Researcher: The binder covers a patch of endoribonuclease YbeY, from a PVC group organism, made of an aromatic-rich helix, neighbouring strands and a protruding loop.

The target sequence is MKIQLHNPQTKHPLNLPAIQQLATWLGAHIQSLQQPWGEITLLLTDDSGITHYNQQYFAKNQPTDVISFRHDPIPGEPNQLTGDLIINIQRAHQEGTQRGDRDFELAFYIAHGFDHLNGATDETPQKRNAMHRREKKWLQQANELNLTTQLFQSEH

The starting nanobody, numbered sequentially rather than by an antibody scheme, is QVQLVESGGGLVQAGGSLRLSCAASGRTVSSTNSGWFRQAPGKERDIVAAIRSLTGRTYYADSVKGRFTISRDNAKNTVYLQMNSLKPEDTAVYYCNAEYYEPPGTGSYKSWGQGTQVTVSS

Predicted starting complex, target first:
Amino acid sequence: MKIQLHNPQTKHPLNLPAIQQLATWLGAHIQSLQQPWGEITLLLTDDSGITHYNQQYFAKNQPTDVISFRHDPIPGEPNQLTGDLIINIQRAHQEGTQRGDRDFELAFYIAHGFDHLNGATDETPQKRNAMHRREKKWLQQANELNLTTQLFQSEH
Amino acid sequence: QVQLVESGGGLVQAGGSLRLSCAASGRTVSSTNSGWFRQAPGKERDIVAAIRSLTGRTYYADSVKGRFTISRDNAKNTVYLQMNSLKPEDTAVYYCNAEYYEPPGTGSYKSWGQGTQVTVSS
């Protein structure tokens, strides 16, 4: 599995190697022999950037935290899924500051994106709760491996 | 559901060019993934080209690489296939396909056009 990071936002300095490590570890949790993943692109953006995509693809003129697109394999290429995650760094920083852990908030956005790529949906309270329980378990394990820290660069 | 409408097919001599269009009627949102497929008589439908909306990444079947170009116009919700250096082997019904997402937390769905005939004479 290949994880591609694109970081067009400039509001908050990021530790891209740390984000790469976390995303790679989370990607291993959705990898399957029956439907393997080839490439996942993470687009790290802000409120303005994600609002543009939210309007383009969903006709919603408002920011959100994460947008996920899952793509079936293309015939003639390796039989592998591909996907896109659009992550709102500005919101993760803002909400994480209010909750006392910016790195964990960003890690949660990323985990939530991977859970959707894996086929999870949250259109009912039961499905939403199931997603949150699985994602919390993943992040507890990732935290024990120090994968959920220092995702933002220090600001001094 | 979204209705996709192909246009631009027709009869052309070998070595000629055609530009196919696939327009989504009644939709104001973009597809996330679009493609062109073709089906010759007695054969299965084969992929010709695909494009990812977000990244602009393209795929081409080996038989059309260097001759065909897929592109999209987000403002018009239209996907194009520019076909150059056409060969009799390119004769087929050409179909467009596009993938759309429901609002957050839902899966995607695919729509197919009805097809447009391309005939290349020698």

What holds them together?

Modeller: The structures and binding changes here are all computed, not measured. CDR1 lies against the target's helix, CDR2 spans helix, strands and loop, and CDR3 reaches the strand carrying target Phe69. Each design is compared with the parent, the best so far.

Researcher: What does Arg52→Lys + Gly105→Phe do to the nanobody?

Modeller: Predicted binding is much weaker, with no reliable pose. In CDR2, Arg52 packs against target His71 and Ile74 and hydrogen-bonds to Thr82, which a shorter lysine may not manage. Phenylalanine also adds bulk where CDR3 only grazes the target. Either could be responsible.

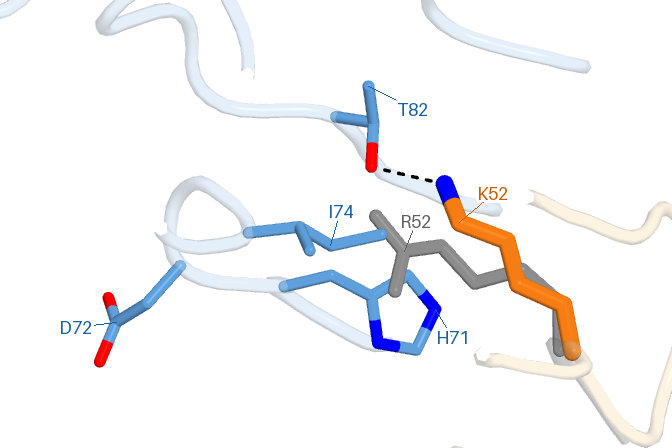
Arg52→Lys beside target His71, Asp72, Ile74 and Thr82, with the old side chain gray, the new one orange and target residues blue. Here and below, any dashes link polar atoms that lie close in one sampled model; the text goes by what most predictions agree on, which may be fewer bonds.

Researcher: And Tyr59→Trp + Pro104→Ser?

Modeller: Predicted binding is essentially unchanged, so the parent stays. In CDR2, tryptophan keeps tyrosine's packing on target Ile74 and Glu77 and adds a hydrogen bond to Glu77. In CDR3, serine loses proline's contact with target Lys60, but the binder's Pro103 backbone now bonds to that lysine. Gains and losses may cancel.

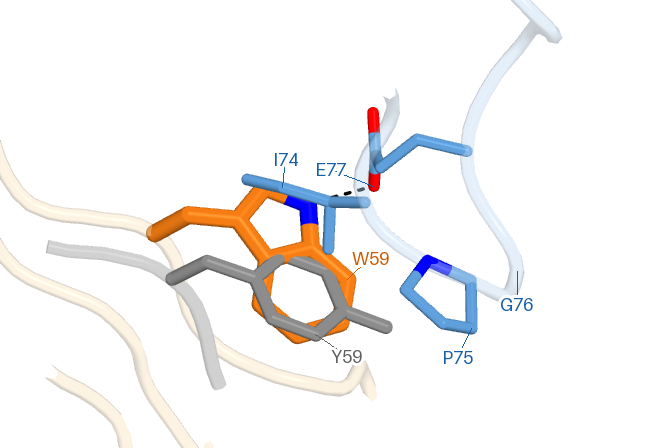
Tyr59→Trp beside target Ile74, Pro75, Gly76 and Glu77.

Researcher: What about Tyr59→Gly + Glu99→Pro?

Modeller: The predicted effect is strongly negative, and the binder's placement becomes uncertain. Glycine removes the ring resting on target Ile74 and Glu77. Glu99 only brushes target Arg70 and His71, but proline could distort the base of CDR3.

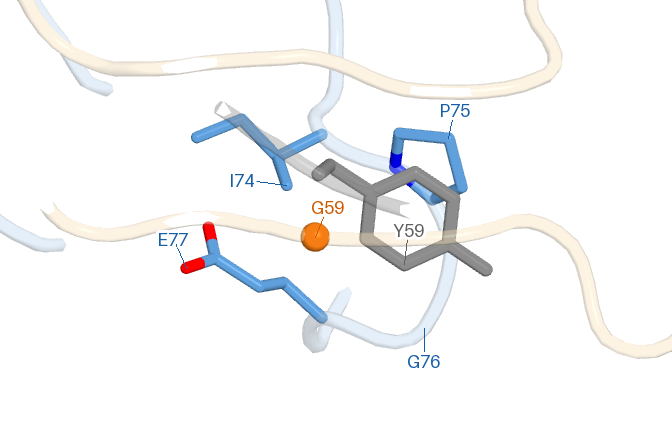
Tyr59→Gly beside target Ile74, Pro75, Gly76 and Glu77.

Researcher: How does Pro103→Gly + Gly105→Pro fare in CDR3?

Modeller: It is expected to be a weaker binder. Pro105 packs on target Thr121, Gly103 grazes Phe58, and a few contacts appear elsewhere. However, binder Arg52 loses its packing on target His71, and binder Tyr59 loses Ile74. Relocating the proline may reshape CDR3 and unsettle CDR2.

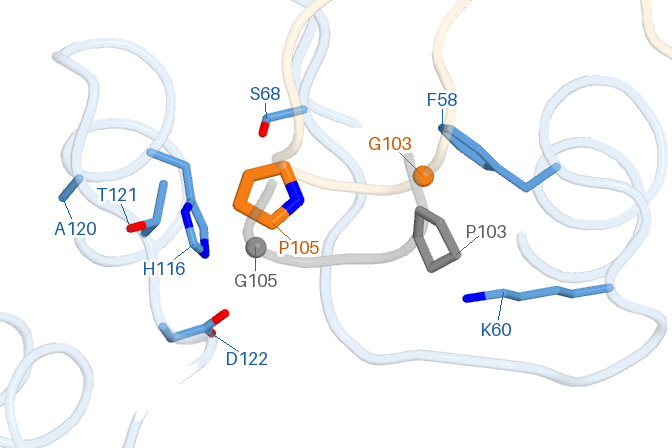
Pro103→Gly + Gly105→Pro near target Phe58, Lys60, His116 and Thr121.

Researcher: In CDR1, what about Thr32→Ile + Asn33→Asp?

Modeller: The pair is computed to be very unfavorable, leaving no dependable pose. Thr32 sits against target Tyr57 and Phe69, where isoleucine may be too large. Asn33 lightly touches target His71, and aspartate puts a charge there that could be costly to bury.

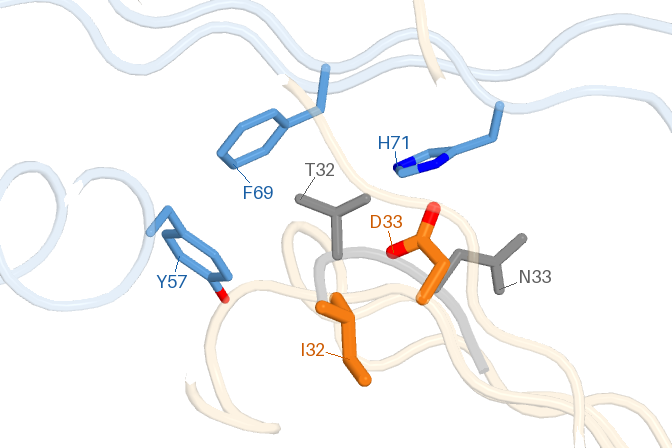
Thr32→Ile + Asn33→Asp, laid onto the parent's pose, beside target Tyr57, Phe69 and His71.

Researcher: And Leu54→His + Pro103→Gln?

Modeller: Predicted binding is far weaker, and no convincing complex emerges. Leu54 in CDR2 packs against target Tyr53, Asp84 and Ile86, a largely hydrophobic site that may suit polar histidine poorly. Pro103 has no steady contact but could be shaping CDR3.

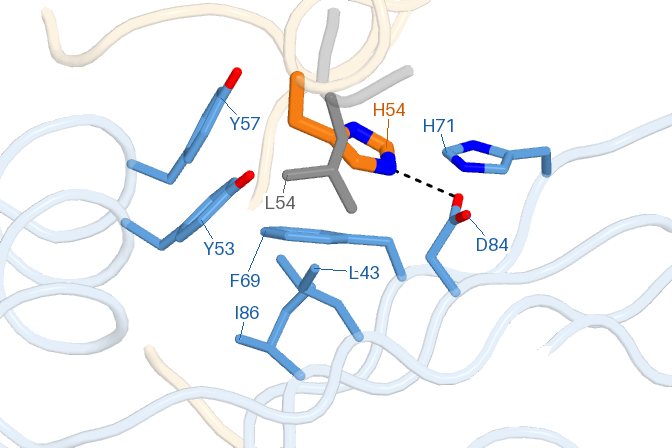
Leu54→His among target Leu43, Tyr53, Tyr57, Asp84 and Ile86.

Researcher: What follows from Thr32→Ser + Gly105→Asn?

Modeller: A large negative effect is predicted, with the pose in doubt. Serine lacks threonine's methyl group, perhaps loosening the fit against target Tyr57 and Phe69. Gly105 only skims the target around Thr121, but may allow a backbone turn that other residues resist.

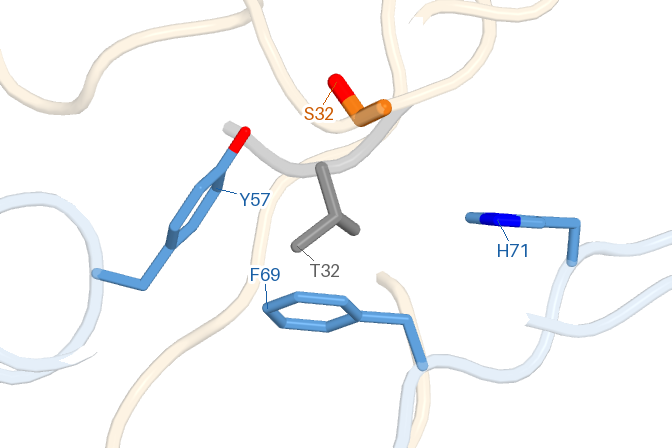
Thr32→Ser beside target Tyr57, Phe69 and His71.

Researcher: How about Ser53→Tyr + Thr106→Ser?

Modeller: This design is expected to be a much weaker binder and has no trustworthy pose. Ser53 in CDR2 packs on and hydrogen-bonds to target Tyr57, probably leaving little room for a ring. Thr106 in CDR3 merely grazes target Thr121, though its substitution could also contribute.

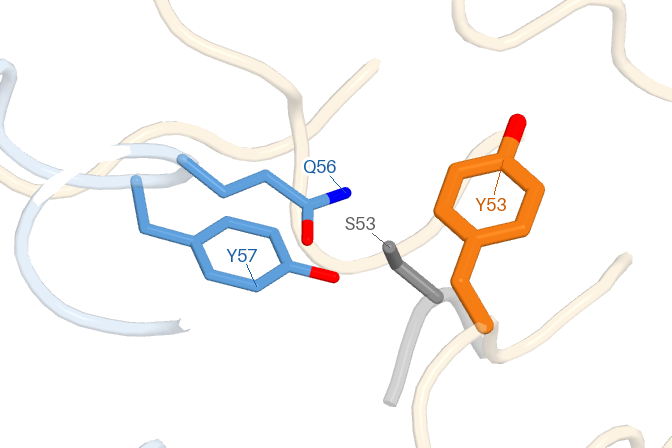
Ser53→Tyr beside target Gln56 and Tyr57.

Researcher: And Thr55→Ser + Gly105→Ser?

Modeller: These are computed to be strongly unfavorable, without a settled pose. Thr55 in CDR2 only brushes target Thr41 and Asp84, and Gly105 is similarly peripheral, so contacts don't explain it. Every design replacing Gly105 so far fares worse, suggesting a backbone role, but none changes it alone.

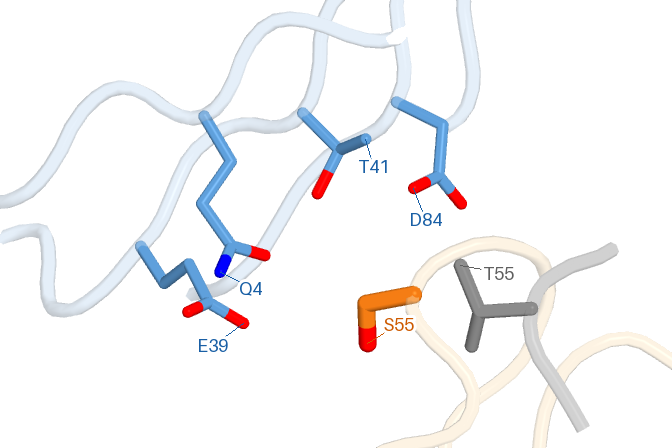
Thr55→Ser near target Gln4, Glu39, Thr41 and Asp84.

Researcher: What does Tyr59→Trp + Tyr101→Leu do?

Modeller: Predicted binding is much weaker, and the binding geometry is unresolved. Tyr101 in CDR3 packs on target Phe58, Phe69 and Arg70 and hydrogen-bonds to the Arg70 backbone. Leucine has neither ring nor hydroxyl. Since Trp59 is tolerated in an earlier design, Leu101 is the likelier cause.

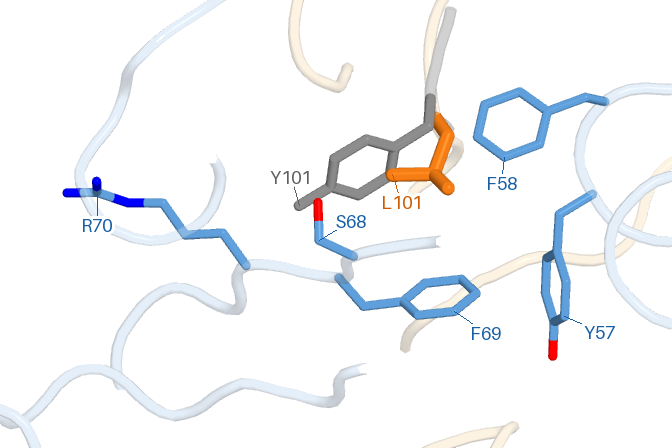
Tyr101→Leu beside target Tyr57, Phe58, Phe69 and Arg70.

Researcher: What about Asn33→Thr + Thr106→Val?

Modeller: Predicted binding is stronger, and this design becomes the parent. Thr33 hydrogen-bonds to target His71, which asparagine only grazed, while Val106 gives up a faint contact with target Thr121. The new bond is a plausible reason, though valine could help through loop shape.

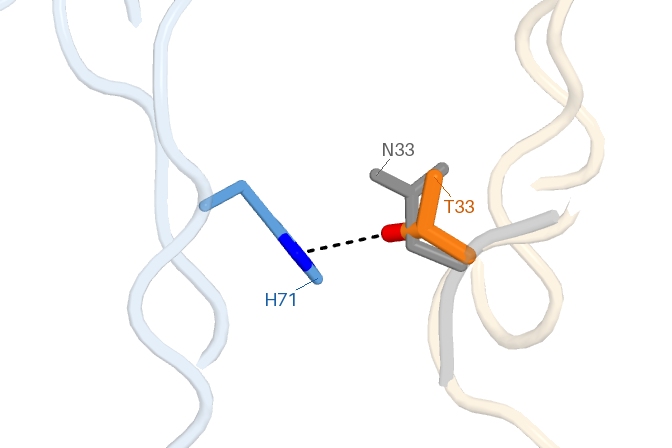
Asn33→Thr beside target His71.

Researcher: In CDR2, what about Arg57→Thr + Tyr59→His?

Modeller: The predicted effect is about neutral, so neither is kept. Thr57 loses the salt bridge to target Glu39, and His59 keeps the packing on target Ile74 but not Glu77. Both glutamate contacts therefore seem dispensable here.

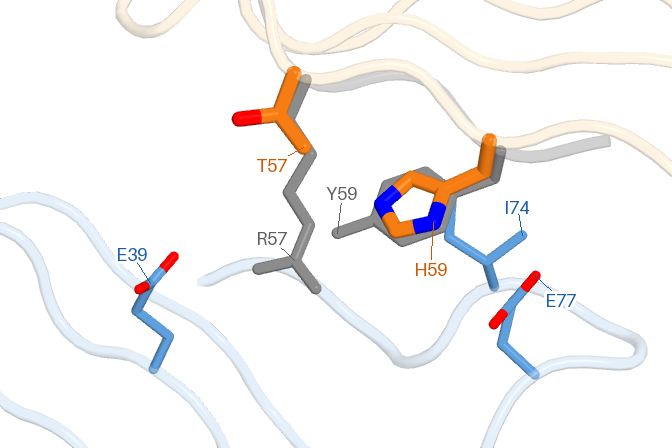
Arg57→Thr + Tyr59→His near target Glu39, Ile74 and Glu77.

Researcher: And Ser30→Asp + Thr55→Ile?

Modeller: The combination is computed to be very unfavorable. In CDR1, Asp30 keeps serine's hydrogen bonds to target Gln56 and its packing on Gln56 and Tyr57. Ile55 packs on target His6 and Thr41. Binder Arg52 gains a salt bridge to target Glu77, while binder Ser53 loses its packing on Tyr57. These shifts don't readily explain so large a drop.

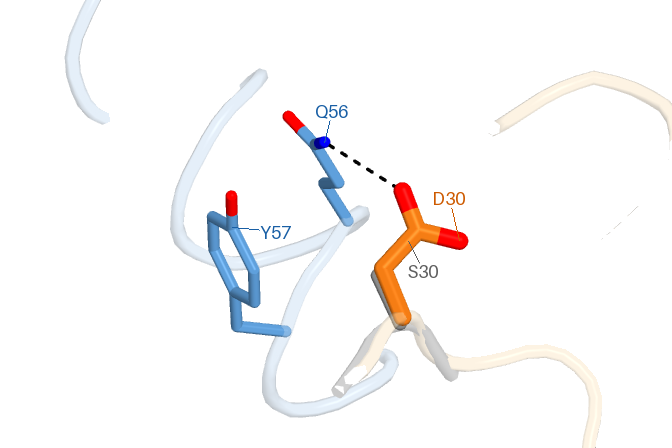
Ser30→Asp beside target Gln56 and Tyr57.

Researcher: How does Ser31→Ala + Glu102→Val compare?

Modeller: It is expected to be a stronger binder and is the new parent. Ala31 in CDR1 grazes target Tyr57 as serine did, and Val102 in CDR3 loses a slight contact with Phe58. Binder Leu54 gains packing on target Leu43, so the benefit may be indirect.

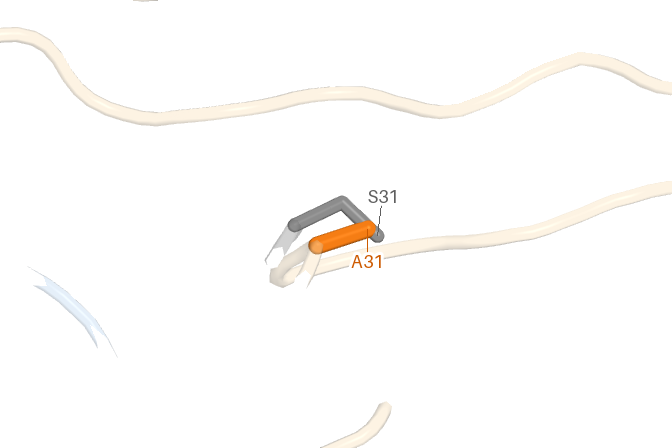
Ser31→Ala, with no target residue close enough to be drawn.

Researcher: What about Arg57→Lys + Tyr109→Glu?

Modeller: The predicted effect is positive, and both are carried forward. Lys57 keeps the salt bridge to target Glu39. Position 109 in CDR3 has no steady contact before or after, and framework Ile47 loses packing on target Ile74. The contacts leave the gain unexplained.

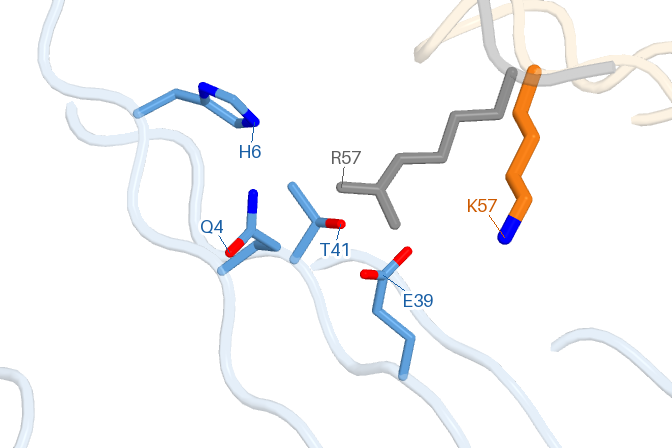
Arg57→Lys near target Gln4, His6, Glu39 and Thr41.

Researcher: And Thr33→Asp + Lys57→Arg?

Modeller: Predicted binding is far weaker, with no credible pose, so the parent stands. In that parent, Lys57 pairs with target Glu39 and Thr33 only lightly touches target His71 and Ile74. Arginine forms the same salt bridge in earlier parents, whereas both designs with Asp33 lose their pose, making the aspartate the likelier problem.

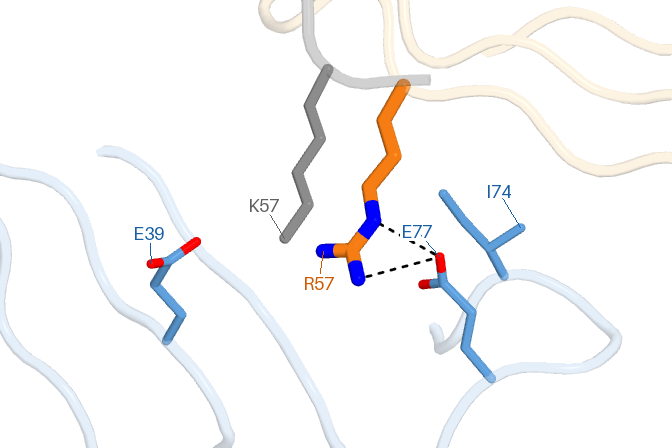
Lys57→Arg near target Glu39, Ile74 and Glu77.

Researcher: Which design is best overall?

Modeller: The one carrying Ser31→Ala + Asn33→Thr + Arg57→Lys + Glu102→Val + Thr106→Val + Tyr109→Glu. Its interface is confidently modelled, and its predicted binding is much stronger than the starting nanobody's.

Its sequence is QVQLVESGGGLVQAGGSLRLSCAASGRTVSATTSGWFRQAPGKERDIVAAIRSLTGKTYYADSVKGRFTISRDNAKNTVYLQMNSLKPEDTAVYYCNAEYYVPPGVGSEKSWGQGTQVTVSS

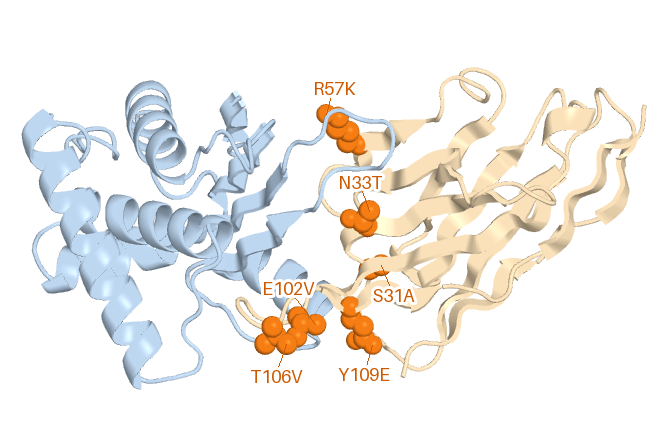
The whole final complex, with the target pale blue, the binder pale orange and side chains that differ from the start as orange spheres.

Researcher: What does this target want from a binder?

Modeller: The predictions favor keeping the core and varying its edges, although paired substitutions leave individual roles uncertain. Against the target's helix, they favor compact residues: Val29, Ser30 bonding to target Gln56, and Thr32 and Ser53 on target Tyr57. Hydrophobic Leu54 fits against target Tyr53 and Ile86, long Arg52 bridges target His71, Ile74 and Thr82, and Tyr101 offers a ring to target Phe69 and a hydrogen bond to the Arg70 backbone.

Binder position 59 accepts several rings against target Ile74, while framework Phe37 and Ile47 cover target Pro75. Neutral threonine suits position 33, and lysine suits 57, though its salt bridge seems optional. The predictions argue against aspartate at 33, bulk at 53, polarity at 54, losing the ring at 101, and replacing Thr32, Thr55, Pro103 or Gly105.